# Fitting a minibinder to a Streptosporangiaceae response regulator

A tryptophan sits on a helix near the end of this target, offering a binder its broad aromatic ring. The target is a response regulator transcription factor from Streptosporangiaceae, possibly just one domain of it, and its partner is a helical minibinder of 69 residues. Every structure and binding effect here is a computer prediction rather than a measurement.

Target sequence: MSVDLPLGFDVESALSRITDLSGREQEVLMLLAHGLTDQQIAEHLSITHRTARAHTASILCKLQVTGRIQAAMVGFAVHRGSEIVNWLTRHGGTANSQGIASSS

Starting binder: QNSEDSFEEVLKNPEGFFHYLQEIANNPEELEKLSEEERELLEEMVSYFSKLSPEQIKVLLKFAAKIAQ

The predicted pose of the binder on its target:
């Protein structure tokens, strides 16, 4: 049963919630976006595993996402989003069988 | 004509966009056309999107569009 995006995962609301994360939570979010586990996050930040789990749980709660994958998606989009859109603009998105659009 | 239609078409077919990225990543001639920064982004997108469902890719692209505004 495929469902549309979770209702609690509204893009505009999620973006506004990112700006409400603490500085430490933003650091943890970026590490989630790179695929680190709670243990790896703990090692990277020199904190306990329990503290890393608490930060992760707080991020999920504040972003109103259901899992780490969704949180990681948000972090990756924050990190690379402008570049992804720029890619699509420059390369024309040939996934739609369009010719390569060269613009001067 | 602006190419905003290209982005909306990608959102309709995120699986096709992922396939397109994979084709570029597996083609040395296409890779030579990219800058180093573009190659890094491509590698990250392919790796990351391989772990996502089509709907998740669509959501990620919508986030990217909002950030680019």
């Amino acid at each position: 049963m495929s469902v549309d995006l979770p209702l609690g995962f509204d893009v505009e609301s999620a973006l506004s919630r990112i700006t409400d994360l603490s500085g430490r939570e933003q650091e943890v979010l970026m590490l989630l976006a790179h695929g680190l586990t709670d243990q790896q996050i703990a090692e990277h930040l020199s904190i306990t595993h329990r503290t890393a789990r608490a930060h992760t749980a707080s991020i999920l709660c504040k972003l109103q996402v259901t899992g780490r994958i969704q949180a990681a998606m948000v972090g990756f989009a924050v990190h690379r989003g402008s570049e992804i859109v720029n890619w699509l603009t420059r390369h024309g998105g040939t996934a739609n069988s369009q010719g390569i659009a060269s613009s001067s | 004509q602006n190419s905003e239609d290209s982005f909306e078409e990608v959102l309709k077919n995120p699986e096709g966009f992922f396939h397109y990225l994979q084709e570029i990543a597996n083609n040395p001639e296409e890779l030579e056309k990219l800058s180093e920064e573009e190659r890094e982004l491509l590698e990250e997108m392919v790796s990351y999107f391989s772990k996502l469902s089509p709907e998740q890719i669509k959501v990620l692209l919508k986030f990217a569009a909002k950030i680019a505004q």

Each mutant is built on, and compared with, the current lead, the best design so far. Changed residues belong to the binder, and the residues they touch belong to the target.

## Methionine in place of Phe63

Phe63, on the binder's fifth helix, rests against the target's Phe9, Val11, Ala14, Leu15, Val74 and Ala77. Predicted affinity is higher with methionine, and this mutant becomes the current lead. Met63 gives up Phe9 and Ala14 but reaches Met73. A flexible chain may fit this hydrophobic patch better than a rigid ring.

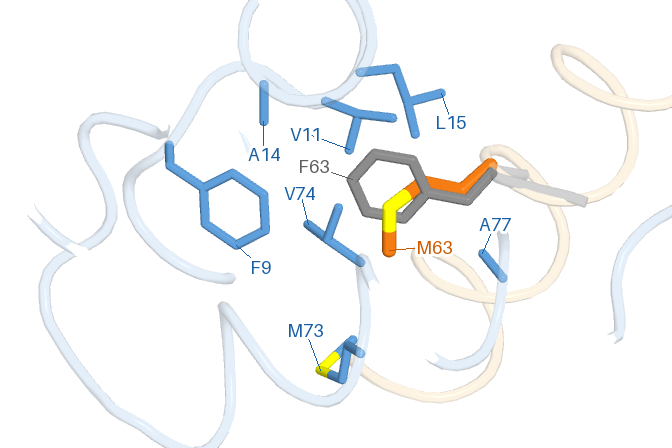
Methionine (orange) in place of Phe63 (gray), with the target's Val11, Leu15, Met73 and Val74 (blue). These views use one predicted model apiece and draw its polar contacts as dashes; some don't hold up in repeat predictions, and the text doesn't count them.

## Methionine in place of Phe7, glycine in place of Ala68

Phe7, in the first helix, touches Leu88, while Ala68, near the binder's end, touches Val85. Predicted affinity holds steady, so neither change is kept. Met7 still meets Leu88, and Gly68 only grazes Ser82 and Val85, suggesting that neither original side chain is essential.

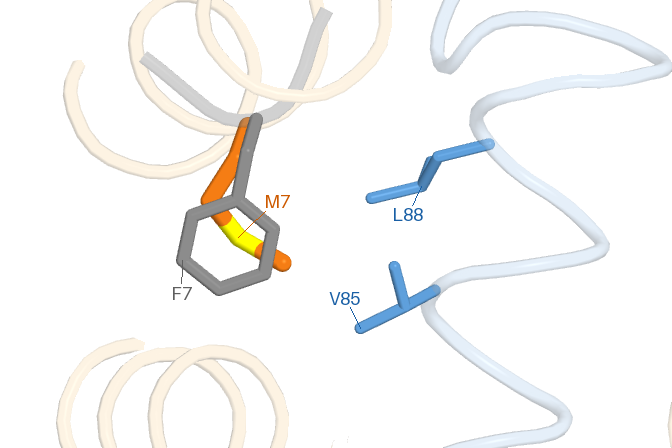
Methionine in place of Phe7, near the target's Val85 and Leu88.

## Methionine in place of Phe17 and of Leu42

Phe17, in the second helix, contacts Leu88 and Gly93. Leu42, in the fourth, lies against the tryptophan, Trp87. The mutant is about level in predicted affinity, and the lead stays. The methionines retain Leu88 and Trp87 respectively, so one greasy side chain can apparently stand in for another.

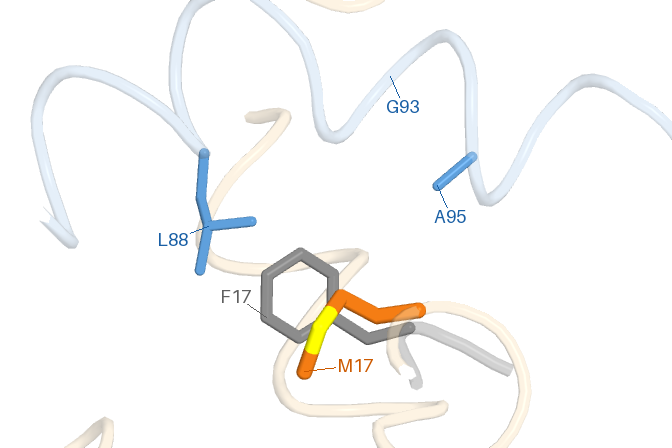
Methionine in place of Phe17, with the target's Leu88, Gly93 and Ala95.

## Leucine in place of Glu44, histidine in place of Lys66

Both original residues form salt bridges, Glu44 with Arg80 and Lys66 with Glu12, and they also touch Phe76 and Leu15 respectively. Predicted affinity is lower, and the pair is dropped. Leu44 meets His34 and Phe76, and His66 meets Val11 and Leu15, but both bridges vanish. The lost charge pairing probably matters, though neither change is tested alone.

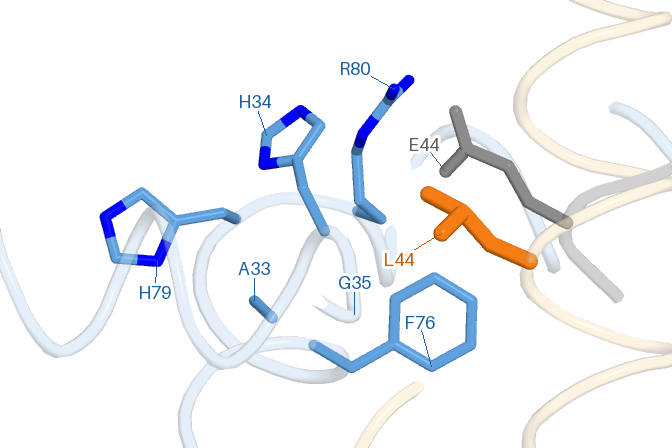
Leucine in place of Glu44, beside the target's His34, Phe76 and Arg80.

## Tyrosine in place of Leu34

From a binder loop, Leu34 leans on Trp87. Tyrosine leaves predicted affinity essentially unchanged and is not adopted. It touches His91 as well as Trp87, but the added contact seems to bring little.

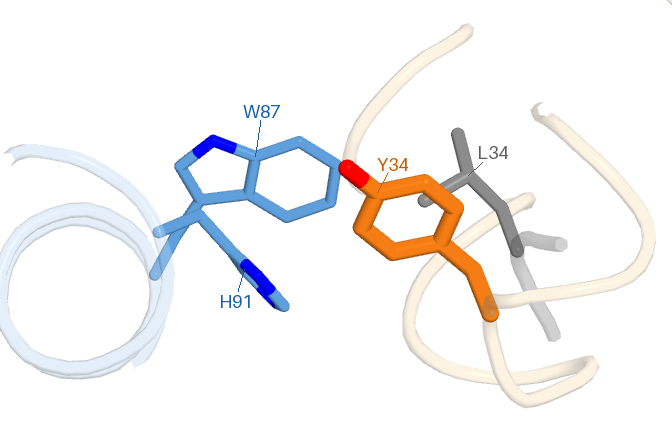
Tyrosine in place of Leu34, by the target's Trp87 and His91.

## Threonine in place of Phe7, valine in place of Ile67

Phe7 sits against Leu88, and Ile67, in the fifth helix, against Leu15, Ala77 and Val78. Together the changes give higher predicted affinity and a new lead. Thr7 only brushes Leu88, which the binder's Ser6 now touches, and Val67 keeps Leu15 and Val78. Smaller side chains may let the helices settle better, but the credit cannot be divided.

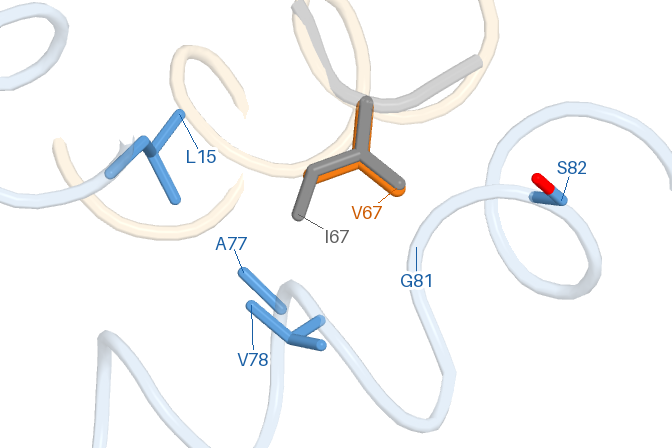
Valine in place of Ile67, facing the target's Leu15, Ala77 and Val78.

## Aspartate in place of Met63

Met63 nestles among Phe9, Val11, Leu15, Met73, Val74 and Ala77. With aspartate, predicted affinity is far lower, and the change is rejected. No reliable binding arrangement emerges, probably because burying a charge among hydrophobic groups strips it of water without supplying a partner.

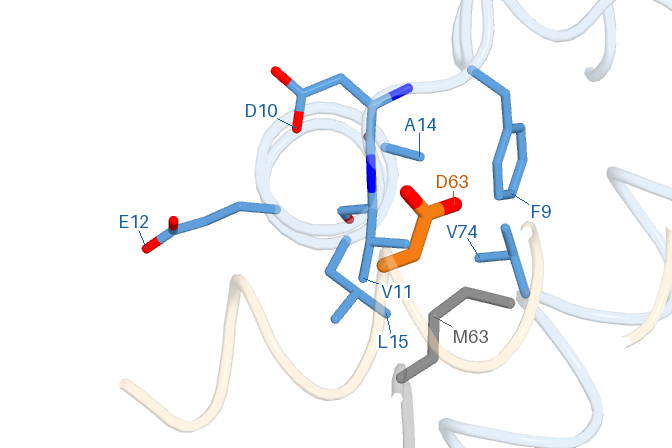
Aspartate in place of Met63, overlaid on the earlier pose near the target's Phe9, Val11 and Leu15.

## Aspartate in place of Gln56, lysine in place of Leu60

Along the fifth helix, Gln56 touches Met73, and Leu60 covers Met73, Phe76 and Ala77. This mutant has much lower predicted affinity and is discarded. Its placement on the target is uncertain. Lysine on so oily a surface is a plausible cause, although aspartate may contribute.

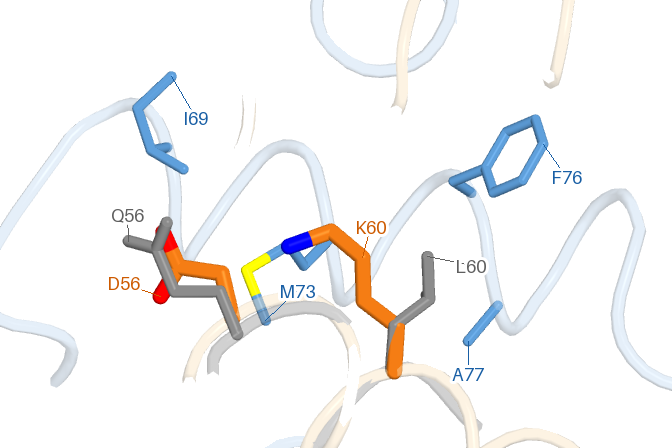
Aspartate in place of Gln56 and lysine in place of Leu60, overlaid on the earlier pose by the target's Met73, Phe76 and Ala77.

## Serine in place of Met63, glutamate in place of Val67

Met63 fills the patch around Val11 and Val74, and Val67 adjoins it at Leu15 and Val78. Predicted affinity ends up far lower, leaving the lead in place. The mutant cannot be positioned with confidence. Serine likely leaves a gap, while glutamate brings charge to a nonpolar surface.

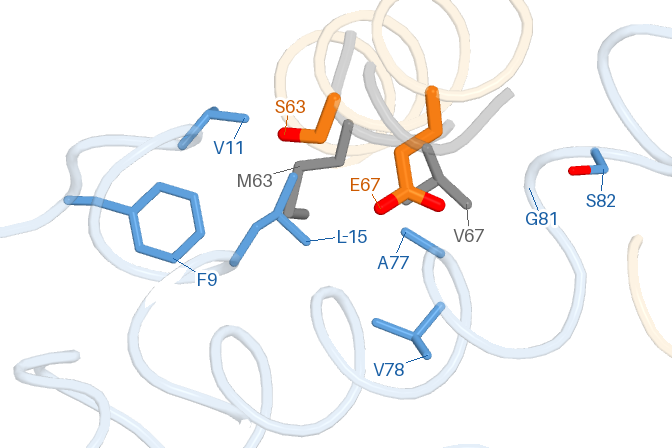
Serine in place of Met63 and glutamate in place of Val67, overlaid on the earlier pose near the target's Val11, Leu15 and Val78.

## Phenylalanine in place of Tyr20, alanine in place of Leu42

Tyr20, in the second helix, hydrogen-bonds to the backbone of His91 and Gly92 and lies along Gly92 through Ala95. Leu42 touches Trp87. The result is much lower predicted affinity, and both changes are abandoned. Phe20 loses those bonds and shifts to Trp87, Ala95 and Ile100, while Ala42 makes no lasting contact. Shrinking Leu42 may undermine packing around Trp87, though the changes are not separated.

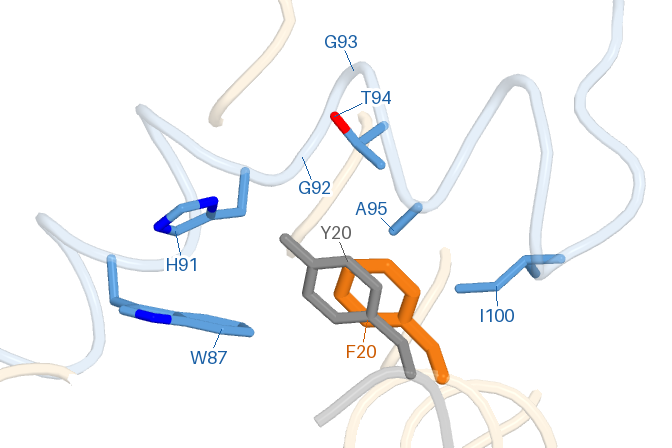
Phenylalanine in place of Tyr20, with the target's Trp87, Gly92, Ala95 and Ile100.

## Phenylalanine in place of Leu41, arginine in place of Lys66

Leu41, in the fourth helix, fits among Arg80, Glu83, Ile84 and Trp87, and Lys66 pairs with Glu12. Predicted affinity comes out lower, so the lead stands. Arg66 preserves the salt bridge, but Phe41 loses Trp87, and the binder's Met45 loses Ile84. That hints at an ill-fitting ring without clearing arginine.

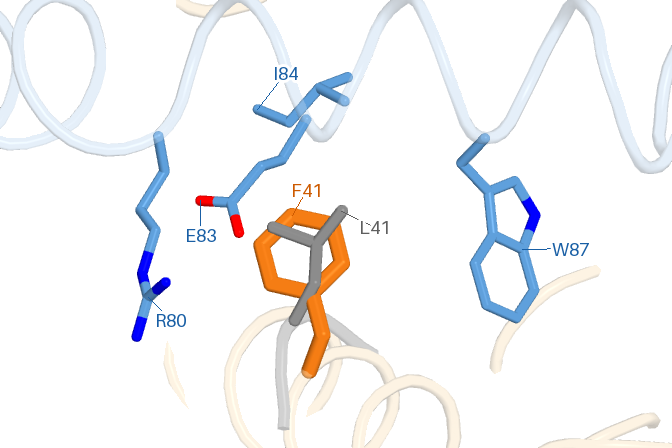
Phenylalanine in place of Leu41, among the target's Arg80, Glu83, Ile84 and Trp87.

## Asparagine in place of Gln1, phenylalanine in place of Tyr48

Gln1 has no regular partner. Tyr48, in the fourth helix, contacts Ala33, Ala72, Met73 and Phe76 and hydrogen-bonds to the backbone of Ala72 and Met73. Higher predicted affinity makes this mutant the current lead. Phe48 keeps the packing without the hydrogen bonds, and Asn1 stays free. Perhaps the hydroxyl costs more to bury than it repays, though asparagine could play a part.

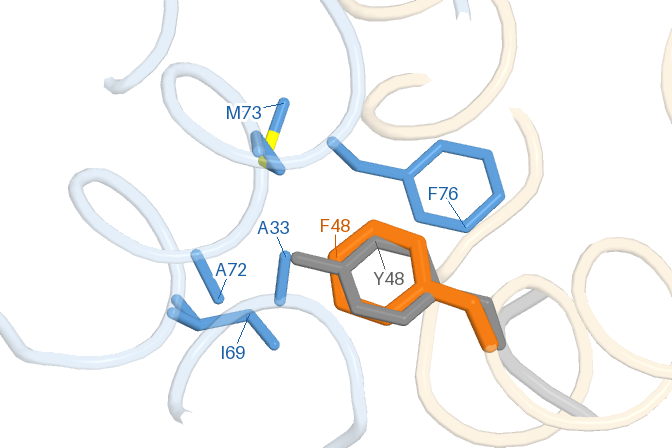
Phenylalanine in place of Tyr48, against the target's Ala33, Ala72, Met73 and Phe76.

## Serine in place of Thr7, glutamine in place of Glu40

Thr7 skims Leu88, and Glu40, in the fourth helix, has no consistent contact. Predicted affinity hardly moves, and the lead is retained. Ser7 and Gln40 just graze Leu88 and Arg80 respectively, as befits peripheral positions.

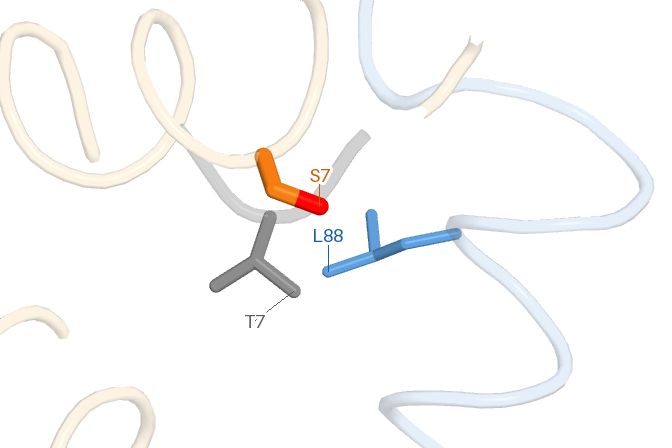
Serine in place of Thr7, near the target's Leu88.

## Glutamate in place of Leu60

Leu60 spans Met73, Phe76 and Ala77. Glutamate sends predicted affinity far lower and is rejected. No dependable model of the complex results. Made alone, this change ties the loss to position 60, and with the earlier lysine it suggests that neither charge suits this surface.

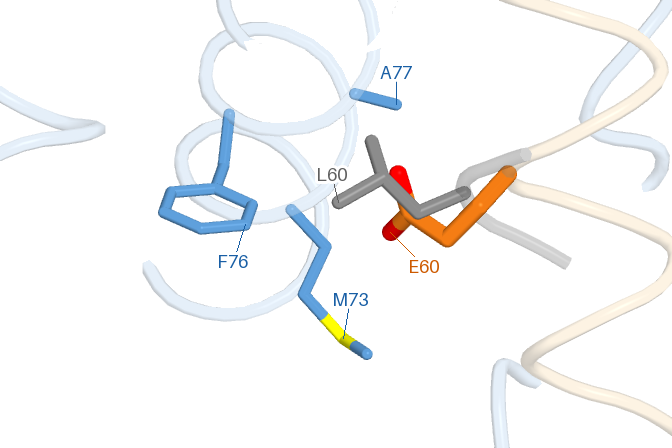
Glutamate in place of Leu60, by the target's Met73, Phe76 and Ala77.

## Serine in place of Gln56

Gln56 rests on Met73. Predicted affinity is much the same with serine, which is not kept. Ser56 still reaches Met73, so a long side chain seems unnecessary here.

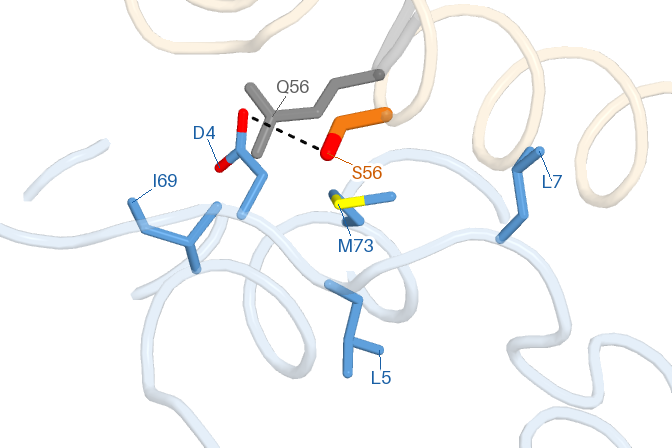
Serine in place of Gln56, near the target's Ile69 and Met73.

## Glutamate in place of Leu34, arginine in place of Leu52

Both leucines sit in loops, Leu34 against Trp87 and Leu52 against Ile69 and Met73. The mutant has lower predicted affinity and is set aside. Glu34 hydrogen-bonds to Trp87 and His91 and forms a salt bridge with Arg90, while Arg52 leaves Met73 and scarcely reaches Ile69. The new polar contacts may not repay the lost hydrophobic packing.

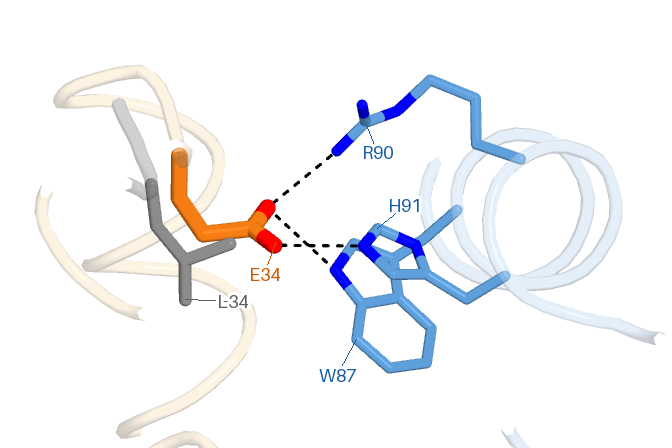
Glutamate in place of Leu34, with the target's Trp87, Arg90 and His91.

## Leucine in place of Ile24, arginine in place of Leu34

Ile24, in the second helix, and Leu34 both touch Trp87. Predicted affinity stays about even, so the lead remains. Leu24 keeps that contact, while Arg34 trades it for a hydrogen bond to His91. Position 34 looks tolerant, which casts suspicion on Arg52 in the previous mutant.

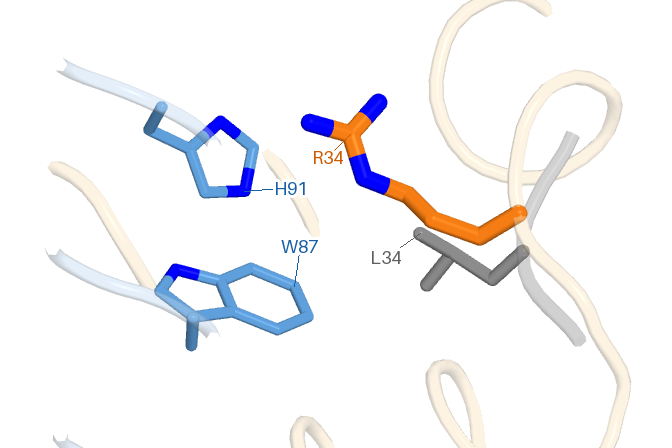
Arginine in place of Leu34, beside the target's Trp87 and His91.

## Aspartate in place of Tyr20

Tyr20 hydrogen-bonds to the backbone of Gly92 and touches Gly93 and Thr94. There is no real shift in predicted affinity, and aspartate is not adopted. Asp20 has no stable target contact, while the binder's Phe17 moves onto Trp87. Tyrosine's contacts appear dispensable, pointing toward Ala42 as the cause of the earlier loss, albeit on a different lead.

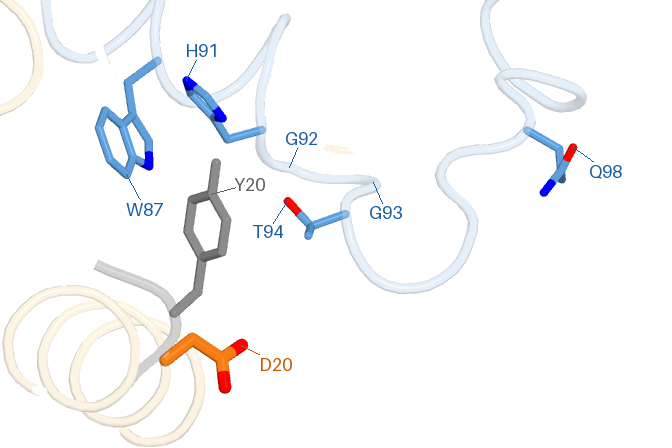
Aspartate in place of Tyr20, near the target's Gly92, Gly93 and Thr94.

## What this target wants

The best design carries Asn1, Thr7, Phe48, Met63 and Val67. Its predicted affinity is far higher than the starting binder's, and its interface is modelled with confidence.

Final binder: NNSEDSTEEVLKNPEGFFHYLQEIANNPEELEKLSEEERELLEEMVSFFSKLSPEQIKVLLKMAAKVAQ

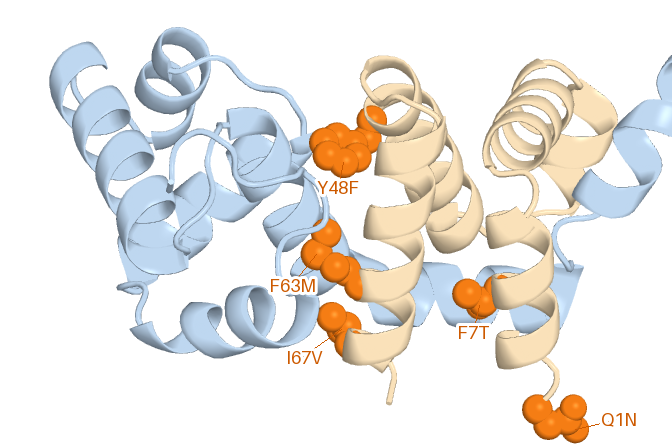
The final complex, with the target pale blue, the binder pale orange and the changed side chains as orange spheres.

The predictions favor a hydrophobic face on the binder's fifth helix, with Leu60, Met63 and Val67 covering the target's Val11, Leu15 and the stretch from Met73 to Val78. Beside it, the binder's Phe48 and Leu52 supply nonpolar contact around the target's Met73.

Around the target's Trp87, they favor medium-sized aliphatic side chains: leucine at binder position 41, and leucine or methionine at 42. Charged pairs also look worth keeping, the binder's Glu44 with the target's Arg80 and a positive residue at 66 with the target's Glu12.

Binder positions 7, 20, 34 and 56 appear forgiving, and extra hydrogen bonds are no guarantee of higher predicted affinity. The clearest thing to avoid is charge at binder positions 60 and 63, with charge at 52 or 67 and alanine at 42 suspect on the evidence of paired changes.